# Binder design against a Lentibacillus LexA repressor DNA-binding domain-containing protein

Target sequence: MQLSDFERKLVTILKHNNKKGKVPSIRELEVRSGHSSDEIQKSVNDLINRNWIEENNGEWIVKNKLF

Starting minibinder: SEPNLEDIVRELLYLWAIEGDLEEIIEILRSMSVESVRRLVAFMKRIIEEGKAEEYGVQFGDLAYDVDEYLDEVEAQQ

Predicted starting complex, target first:
């Protein structure tokens, strides 16, 4: 299943933070993606349902490879 | 002729920001030699190290990460 352009950007942002070991705030995600918190939450929920992301102790962990 | 690294970065940032065709970013990277992509990643990392990423905008760091991940994948296939 293919990612939308927004989903692909969001996954990259989250993966970048996973690599740094830092959990981004929703405010930070809004700024870095250019999308609202509501749009981000909806997309994360969809990505969790599609097994792209796992929620673990308040952290969104990317589970799939973009390349 | 090959455009300079600054021009490439600005084109990729534009594509990243508008979200109109992020697949185009990958197509651009695929059209470049691995060595050229390596030089692009080094250029972007130098901008970050020099504290100049702000001049390119708040999304520069994430773009740099994306391009670096692409390079890592291509180099793993060699």

All structures and binding outcomes here are computed from models of the complex rather than measured.

## Step 1: Q59N, D66L

Binder Q59 hydrogen-bonds to target K9 and the R32 backbone; binder D66 salt-bridges to target R8 and hydrogen-bonds to T12. Once both replacements are in, predicted affinity is far lower, with no reliable complex. Asparagine may fall short of its partners, and leucine cannot make aspartate's polar bonds.

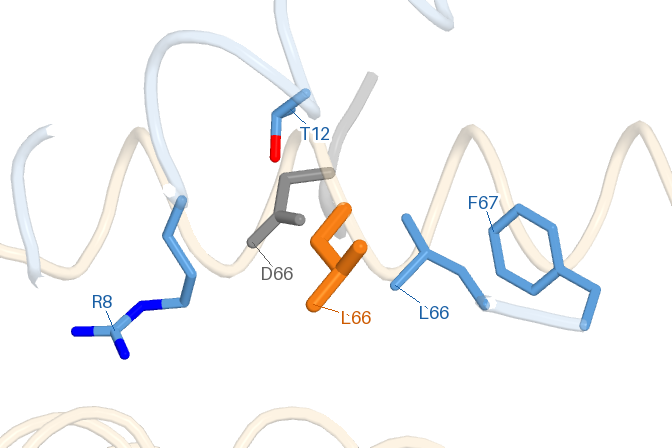
D66L near target R8, T12 and F67, with the old side chain gray, the new one orange and target residues blue. Throughout, dashed lines are the polar contacts of just the one model drawn; the text goes by what most predictions agree on, which may be fewer bonds.

## Step 2: I26A, G61F

Binder I26 rests against target F67, and binder G61 grazes target H16. Predicted binding under this pair is severely impaired, and placement becomes uncertain. Alanine may leave F67 less covered, or phenylalanine may crowd the interface.

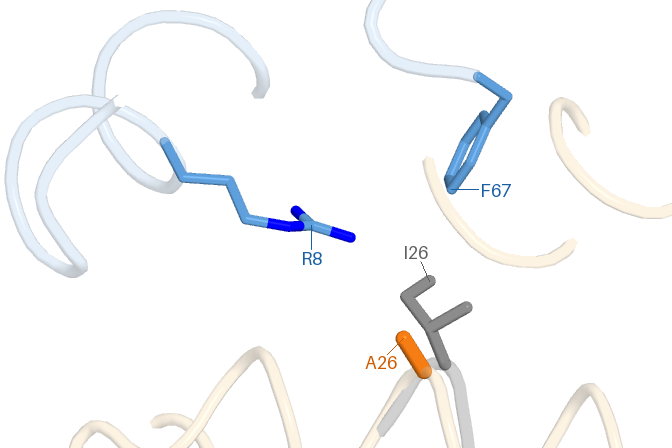
I26A overlaid on the earlier pose, with target R8 and F67.

## Step 3: D66P, Y70R

Binder D66 engages target R8 and T12, while Y70 on the same helix contacts target F67. For this variant, computed affinity falls far below the running best, the starting design. No dependable pose emerges. Proline likely distorts the helix, and arginine adds positive charge facing a basic surface.

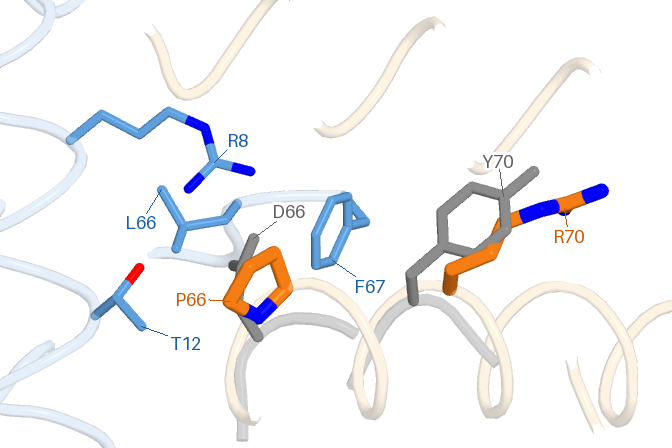
D66P and Y70R overlaid on the earlier pose, with target R8, T12 and F67.

## Step 4: E69Y, E73R

Binder E69 and E73 flank target F67 and salt-bridge to target K15 and K65, respectively. The variant is predicted to bind far worse, without a settled orientation. Removing both acids and adding a base probably weakens attraction to these lysines.

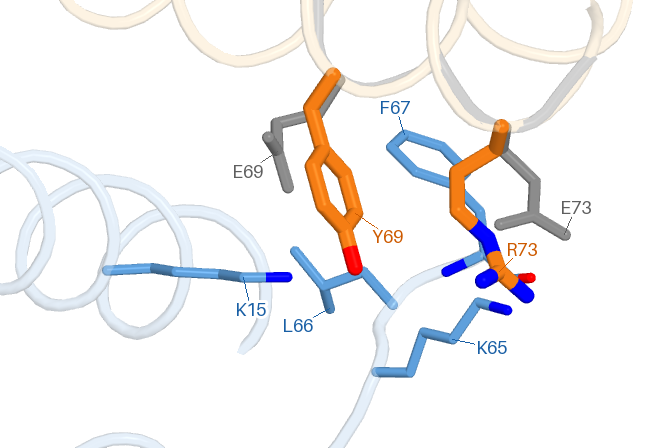
E69Y and E73R overlaid on the earlier pose, with target K15, K65 and F67.

## Step 5: W16F, E73F

Binder W16 lies against target K9 and T12, with a backbone hydrogen bond to K9; binder E73 contacts target K65 and F67. The replacements sharply reduce predicted affinity and leave no trustworthy complex. A smaller ring at 16 may cover the target less well, although E73F could contribute.

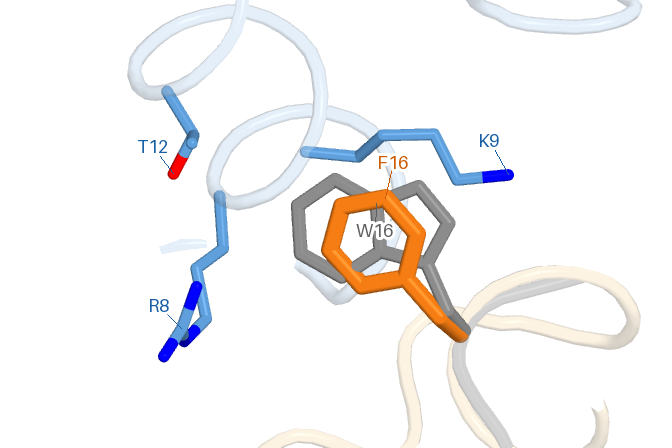
W16F overlaid on the earlier pose, with target R8, K9 and T12.

## Step 6: D62E, D66E

Binder D62 touches target I13, hydrogen-bonds to H16 and salt-bridges to R32; binder D66 engages target R8 and T12. With both lengthened, expected affinity is far lower and the pose is unresolved. Charge is conserved, suggesting that side-chain length matters at one or both positions.

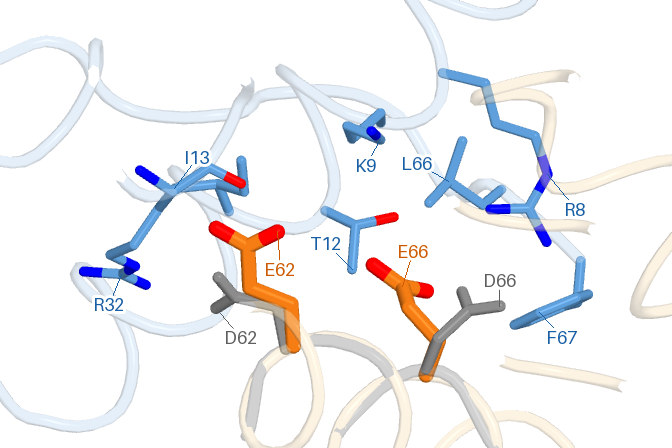
D62E and D66E overlaid on the earlier pose, with target R8, T12, I13 and R32.

## Step 7: D62G, E69D

Binder D62 contacts target I13, H16 and R32, and binder E69 contacts target K15 and F67. Modelled binding is greatly impaired, with no credible arrangement. Glycine removes the side chain and may loosen the helix, while aspartate may not reach K15.

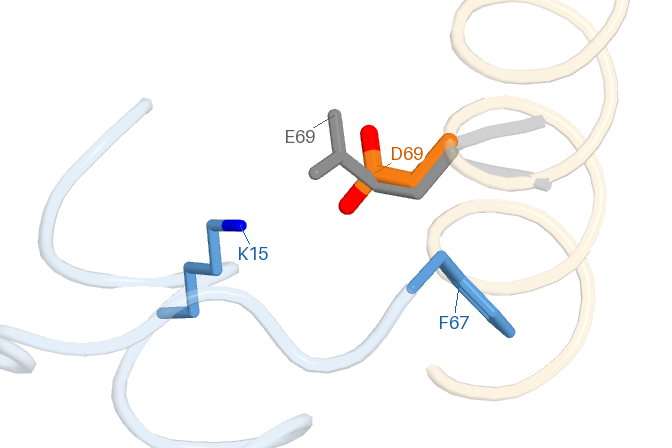
E69D overlaid on the earlier pose, with target K15 and F67.

## Step 8: A17Q, E19Y

Binder A17 brushes target K9. In the adjoining loop, E19 lies against target F6, salt-bridges to K9 and hydrogen-bonds to H35. Predicted affinity drops far below the running best, and docking is uncertain. Losing the charge opposite K9 is a plausible cause, as is added bulk.

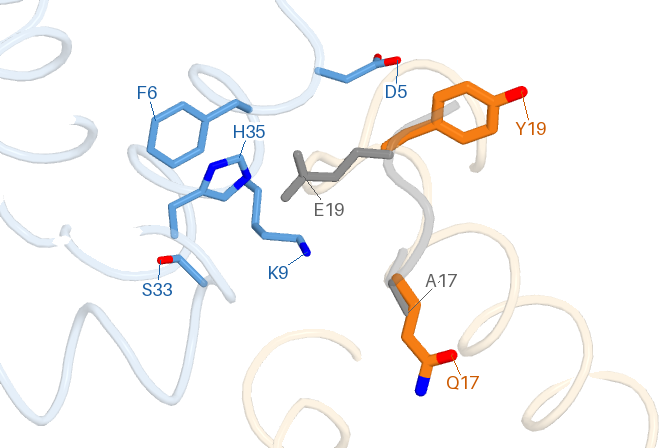
A17Q and E19Y overlaid on the earlier pose, with target F6, K9 and H35.

## Step 9: A17V, E73D

Binder A17 sits just beside target K9, and binder E73 meets target K65 and F67. This variant probably binds far worse, as modelling yields no reliable complex. Both new residues favor helices less than the old ones, and aspartate has less reach toward F67.

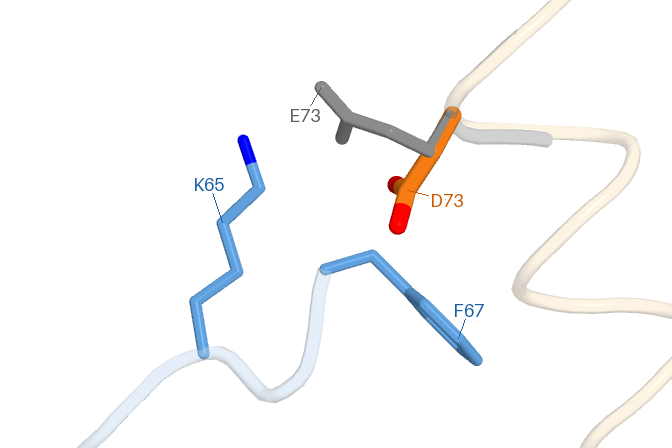
E73D overlaid on the earlier pose, with target K65 and F67.

## Step 10: E19M, D21E

Binder E19 contacts target F6, K9 and H35, while its loop neighbor D21 skims target D5. The pair strongly reduces computed affinity and leaves the pose undefined. Methionine approximates glutamate's size without its charge, again suggesting a need for an acid opposite K9.

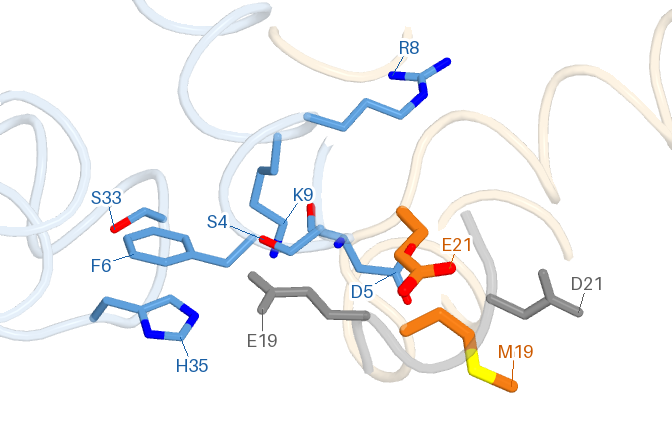
E19M and D21E overlaid on the earlier pose, with target D5, K9 and H35.

## Step 11: E19S, D62S

Binder E19 pairs with target K9 and H35, and binder D62 with target R32 and H16. Once both are serine, predicted affinity is far lower, with no convincing placement. A short, neutral hydroxyl probably substitutes poorly for carboxylates that each serve a base and a histidine.

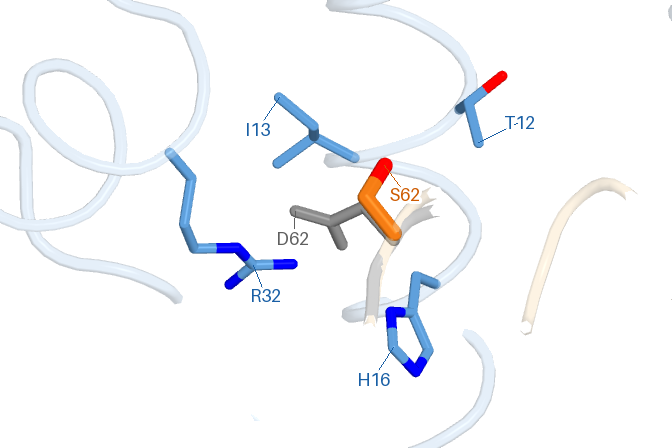
D62S overlaid on the earlier pose, with target I13, H16 and R32.

## Step 12: A17W, L22R

Binder A17 lightly contacts target K9. Binder L22 nestles against target D5, R8 and K9, with a backbone hydrogen bond to D5. Predicted binding is heavily impaired, and no dependable complex forms. R8 and K9 may repel arginine, and tryptophan may not fit.

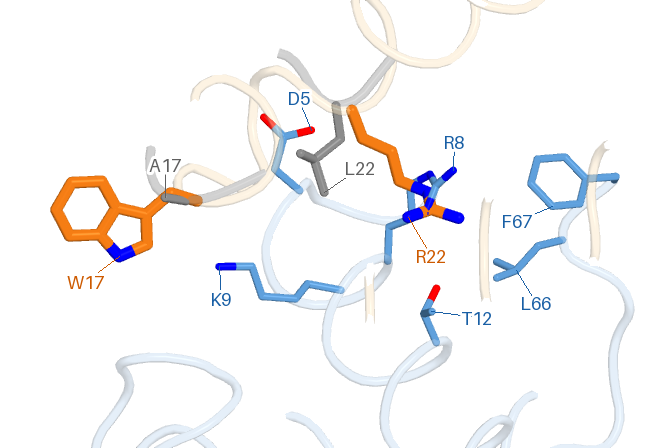
A17W and L22R overlaid on the earlier pose, with target D5, R8 and K9.

## Step 13: G20E, E23G

Binder G20, in the loop, grazes target D5; E23, on the following helix, has no persistent target contact. Computed affinity increases relative to the running best, and both replacements are carried forward. E20 and G23 each only brush D5, so the contacts do not explain the gain.

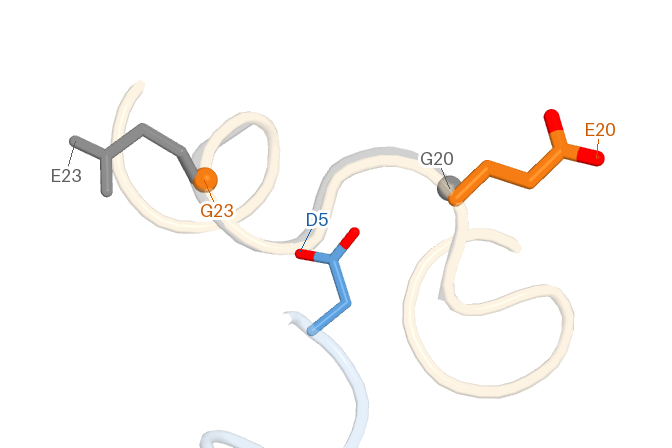
G20E and E23G with target D5.

## Step 14: W16Y, E19G

Binder W16 covers target K9 and T12, and binder E19 now touches target D5 as well as F6, K9 and H35. The variant is expected to bind far worse and has no settled pose. Either the smaller ring or the missing acid could weaken the hold on K9.

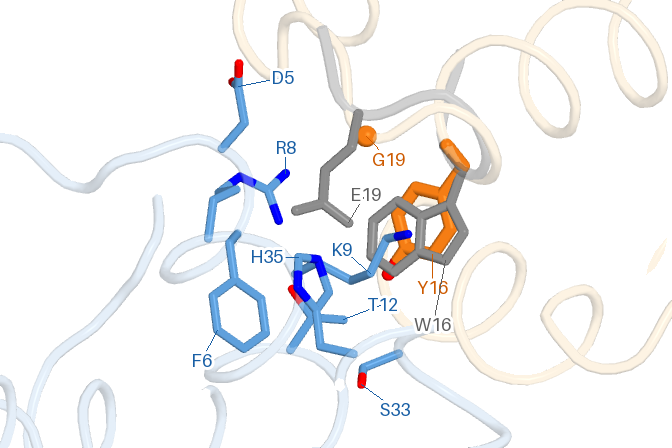
W16Y and E19G overlaid on the earlier pose, with target K9, T12 and H35.

## Step 15: G23H, I26M

Binder G23 skims target D5, and binder I26 rests on target F67. These replacements reduce predicted affinity. H23 and M26 keep the same contacts. Elsewhere, binder Q59 regains its hydrogen bond to target K9, while binder D21 loses both a backbone hydrogen bond and a like-charge encounter with target D5. These mixed shifts offer no clear explanation.

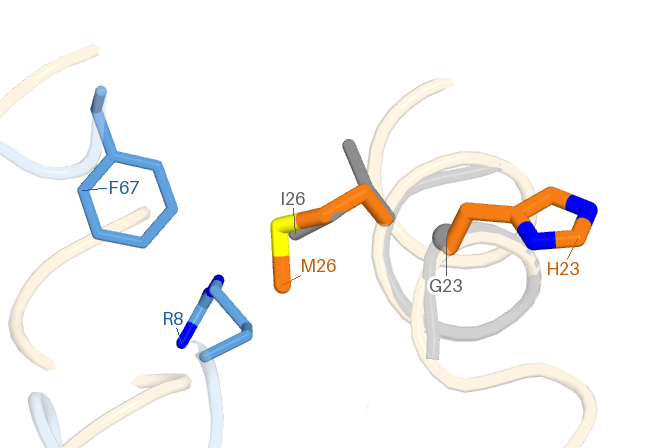
G23H and I26M with target R8 and F67.

## Step 16: E19F, D62E

Binder E19 contacts target D5, F6, K9 and H35; binder D62 contacts target I13, H16 and R32. With both replaced, modelled affinity is far lower and placement is unreliable. Phenylalanine cannot pair with K9, and glutamate may overshoot at 62.

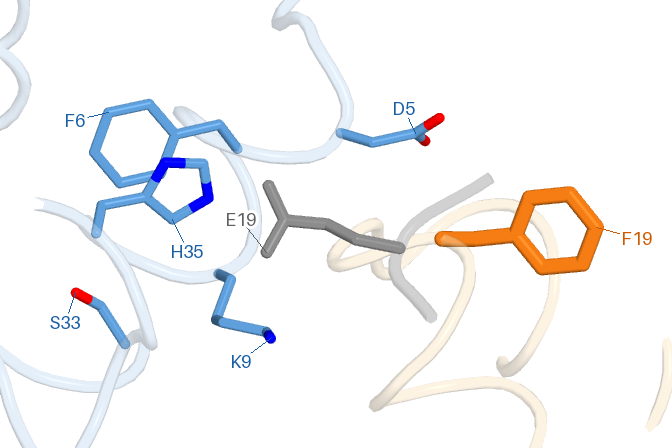
E19F overlaid on the earlier pose, with target F6, K9 and H35.

## Step 17: E19D, E73Y

Binder E19 bonds to target K9 and H35 and touches D5 and F6. Binder E73 pairs with target K65 and contacts F67. Predicted binding is improved, and this variant becomes the running best.

D19 keeps the K9 salt bridge and H35 hydrogen bond but withdraws from F6 and the like-charged D5. Y73 gives up K65 and stays against F67. Binder Q59 recovers its K9 hydrogen bond, and binder D21 loses its backbone bond to D5. A more compact acid or aromatic packing could account for the gain; neither is tested alone.

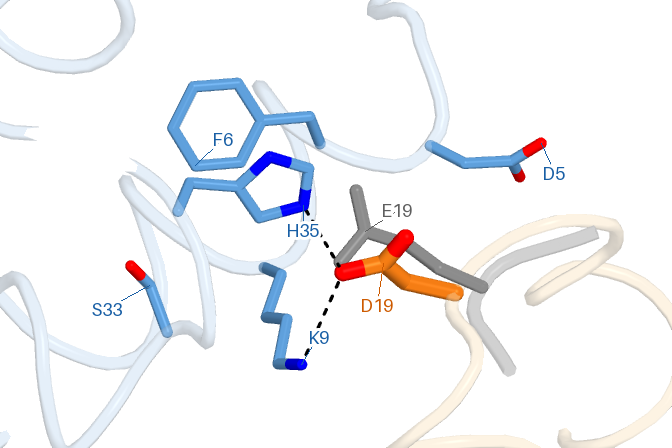
E19D with target D5, F6, K9 and H35.

## Step 18: Y65F, Y70R

Binder Y65 lies across target K15, H16 and K19, and binder Y70 contacts target F67. Predicted affinity falls far below the running best. F65 keeps its contacts and adds target T12, while R70 still touches F67 but approaches target R8.

Binder E69 gains a salt bridge to target K19, and D21 regains its bond to D5. However, binder I26 leaves F67, and D66 loses its T12 hydrogen bond. Repulsion between the arginines may unsettle this region.

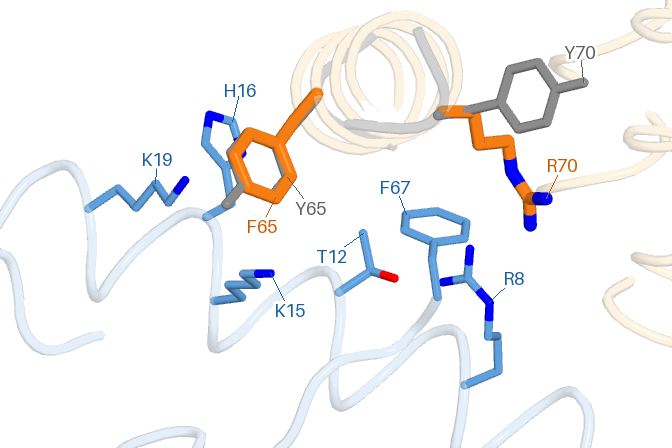
Y65F and Y70R with target R8, K15, H16, K19 and F67.

## Step 19: R30K, Y70R

Binder R30 makes no lasting target contact, and binder Y70 rests against target F67. The variant is predicted to bind worse. K30 stays out of contact, and binder Y65 adds target T12. R70 again approaches target R8, and the same I26 and D66 interactions disappear. The repetition suggests that Y70R is responsible, although it is never isolated.

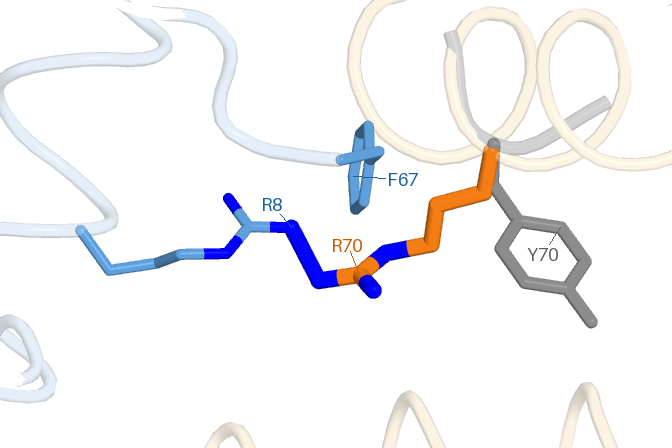
Y70R with target R8 and F67.

## What the predictions favor

The best design comes from step 17 and carries E19D, G20E, E23G and E73Y. It has a confidently modelled interface and is predicted to bind far better than the start.

Final sequence: SEPNLEDIVRELLYLWAIDEDLGEIIEILRSMSVESVRRLVAFMKRIIEEGKAEEYGVQFGDLAYDVDEYLDYVEAQQ

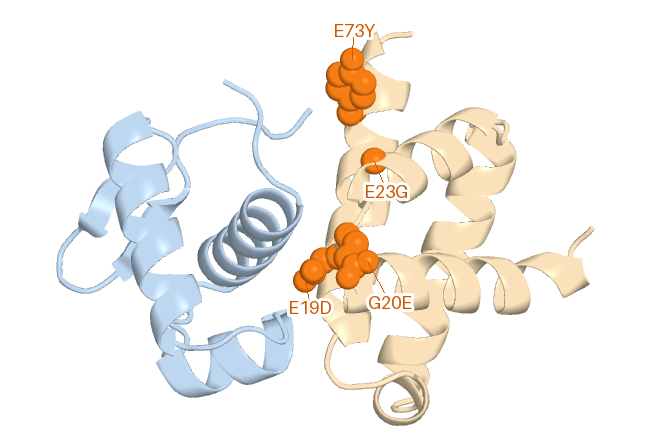
The final complex, with the target pale blue, the binder pale orange and changed side chains as orange spheres.

The predictions favor acids facing this target's basic surface: binder D19 for target K9 and H35, D62 for R32 and H16, D66 for R8 and T12, and E69 for K15. Binder Q59 adds hydrogen bonds to K9 and R32. Large nonpolar or aromatic side chains complete the interface, with binder W16 and L22 around target K9, Y65 across K15, H16 and K19, and I26, Y70 and Y73 around F67.

Variants fare poorly when they neutralize position 19, alter the acids at 62, 66 or 69, shrink W16, enlarge A17 or place arginine near target R8. Because replacements always come in pairs, these position-level preferences remain inferences.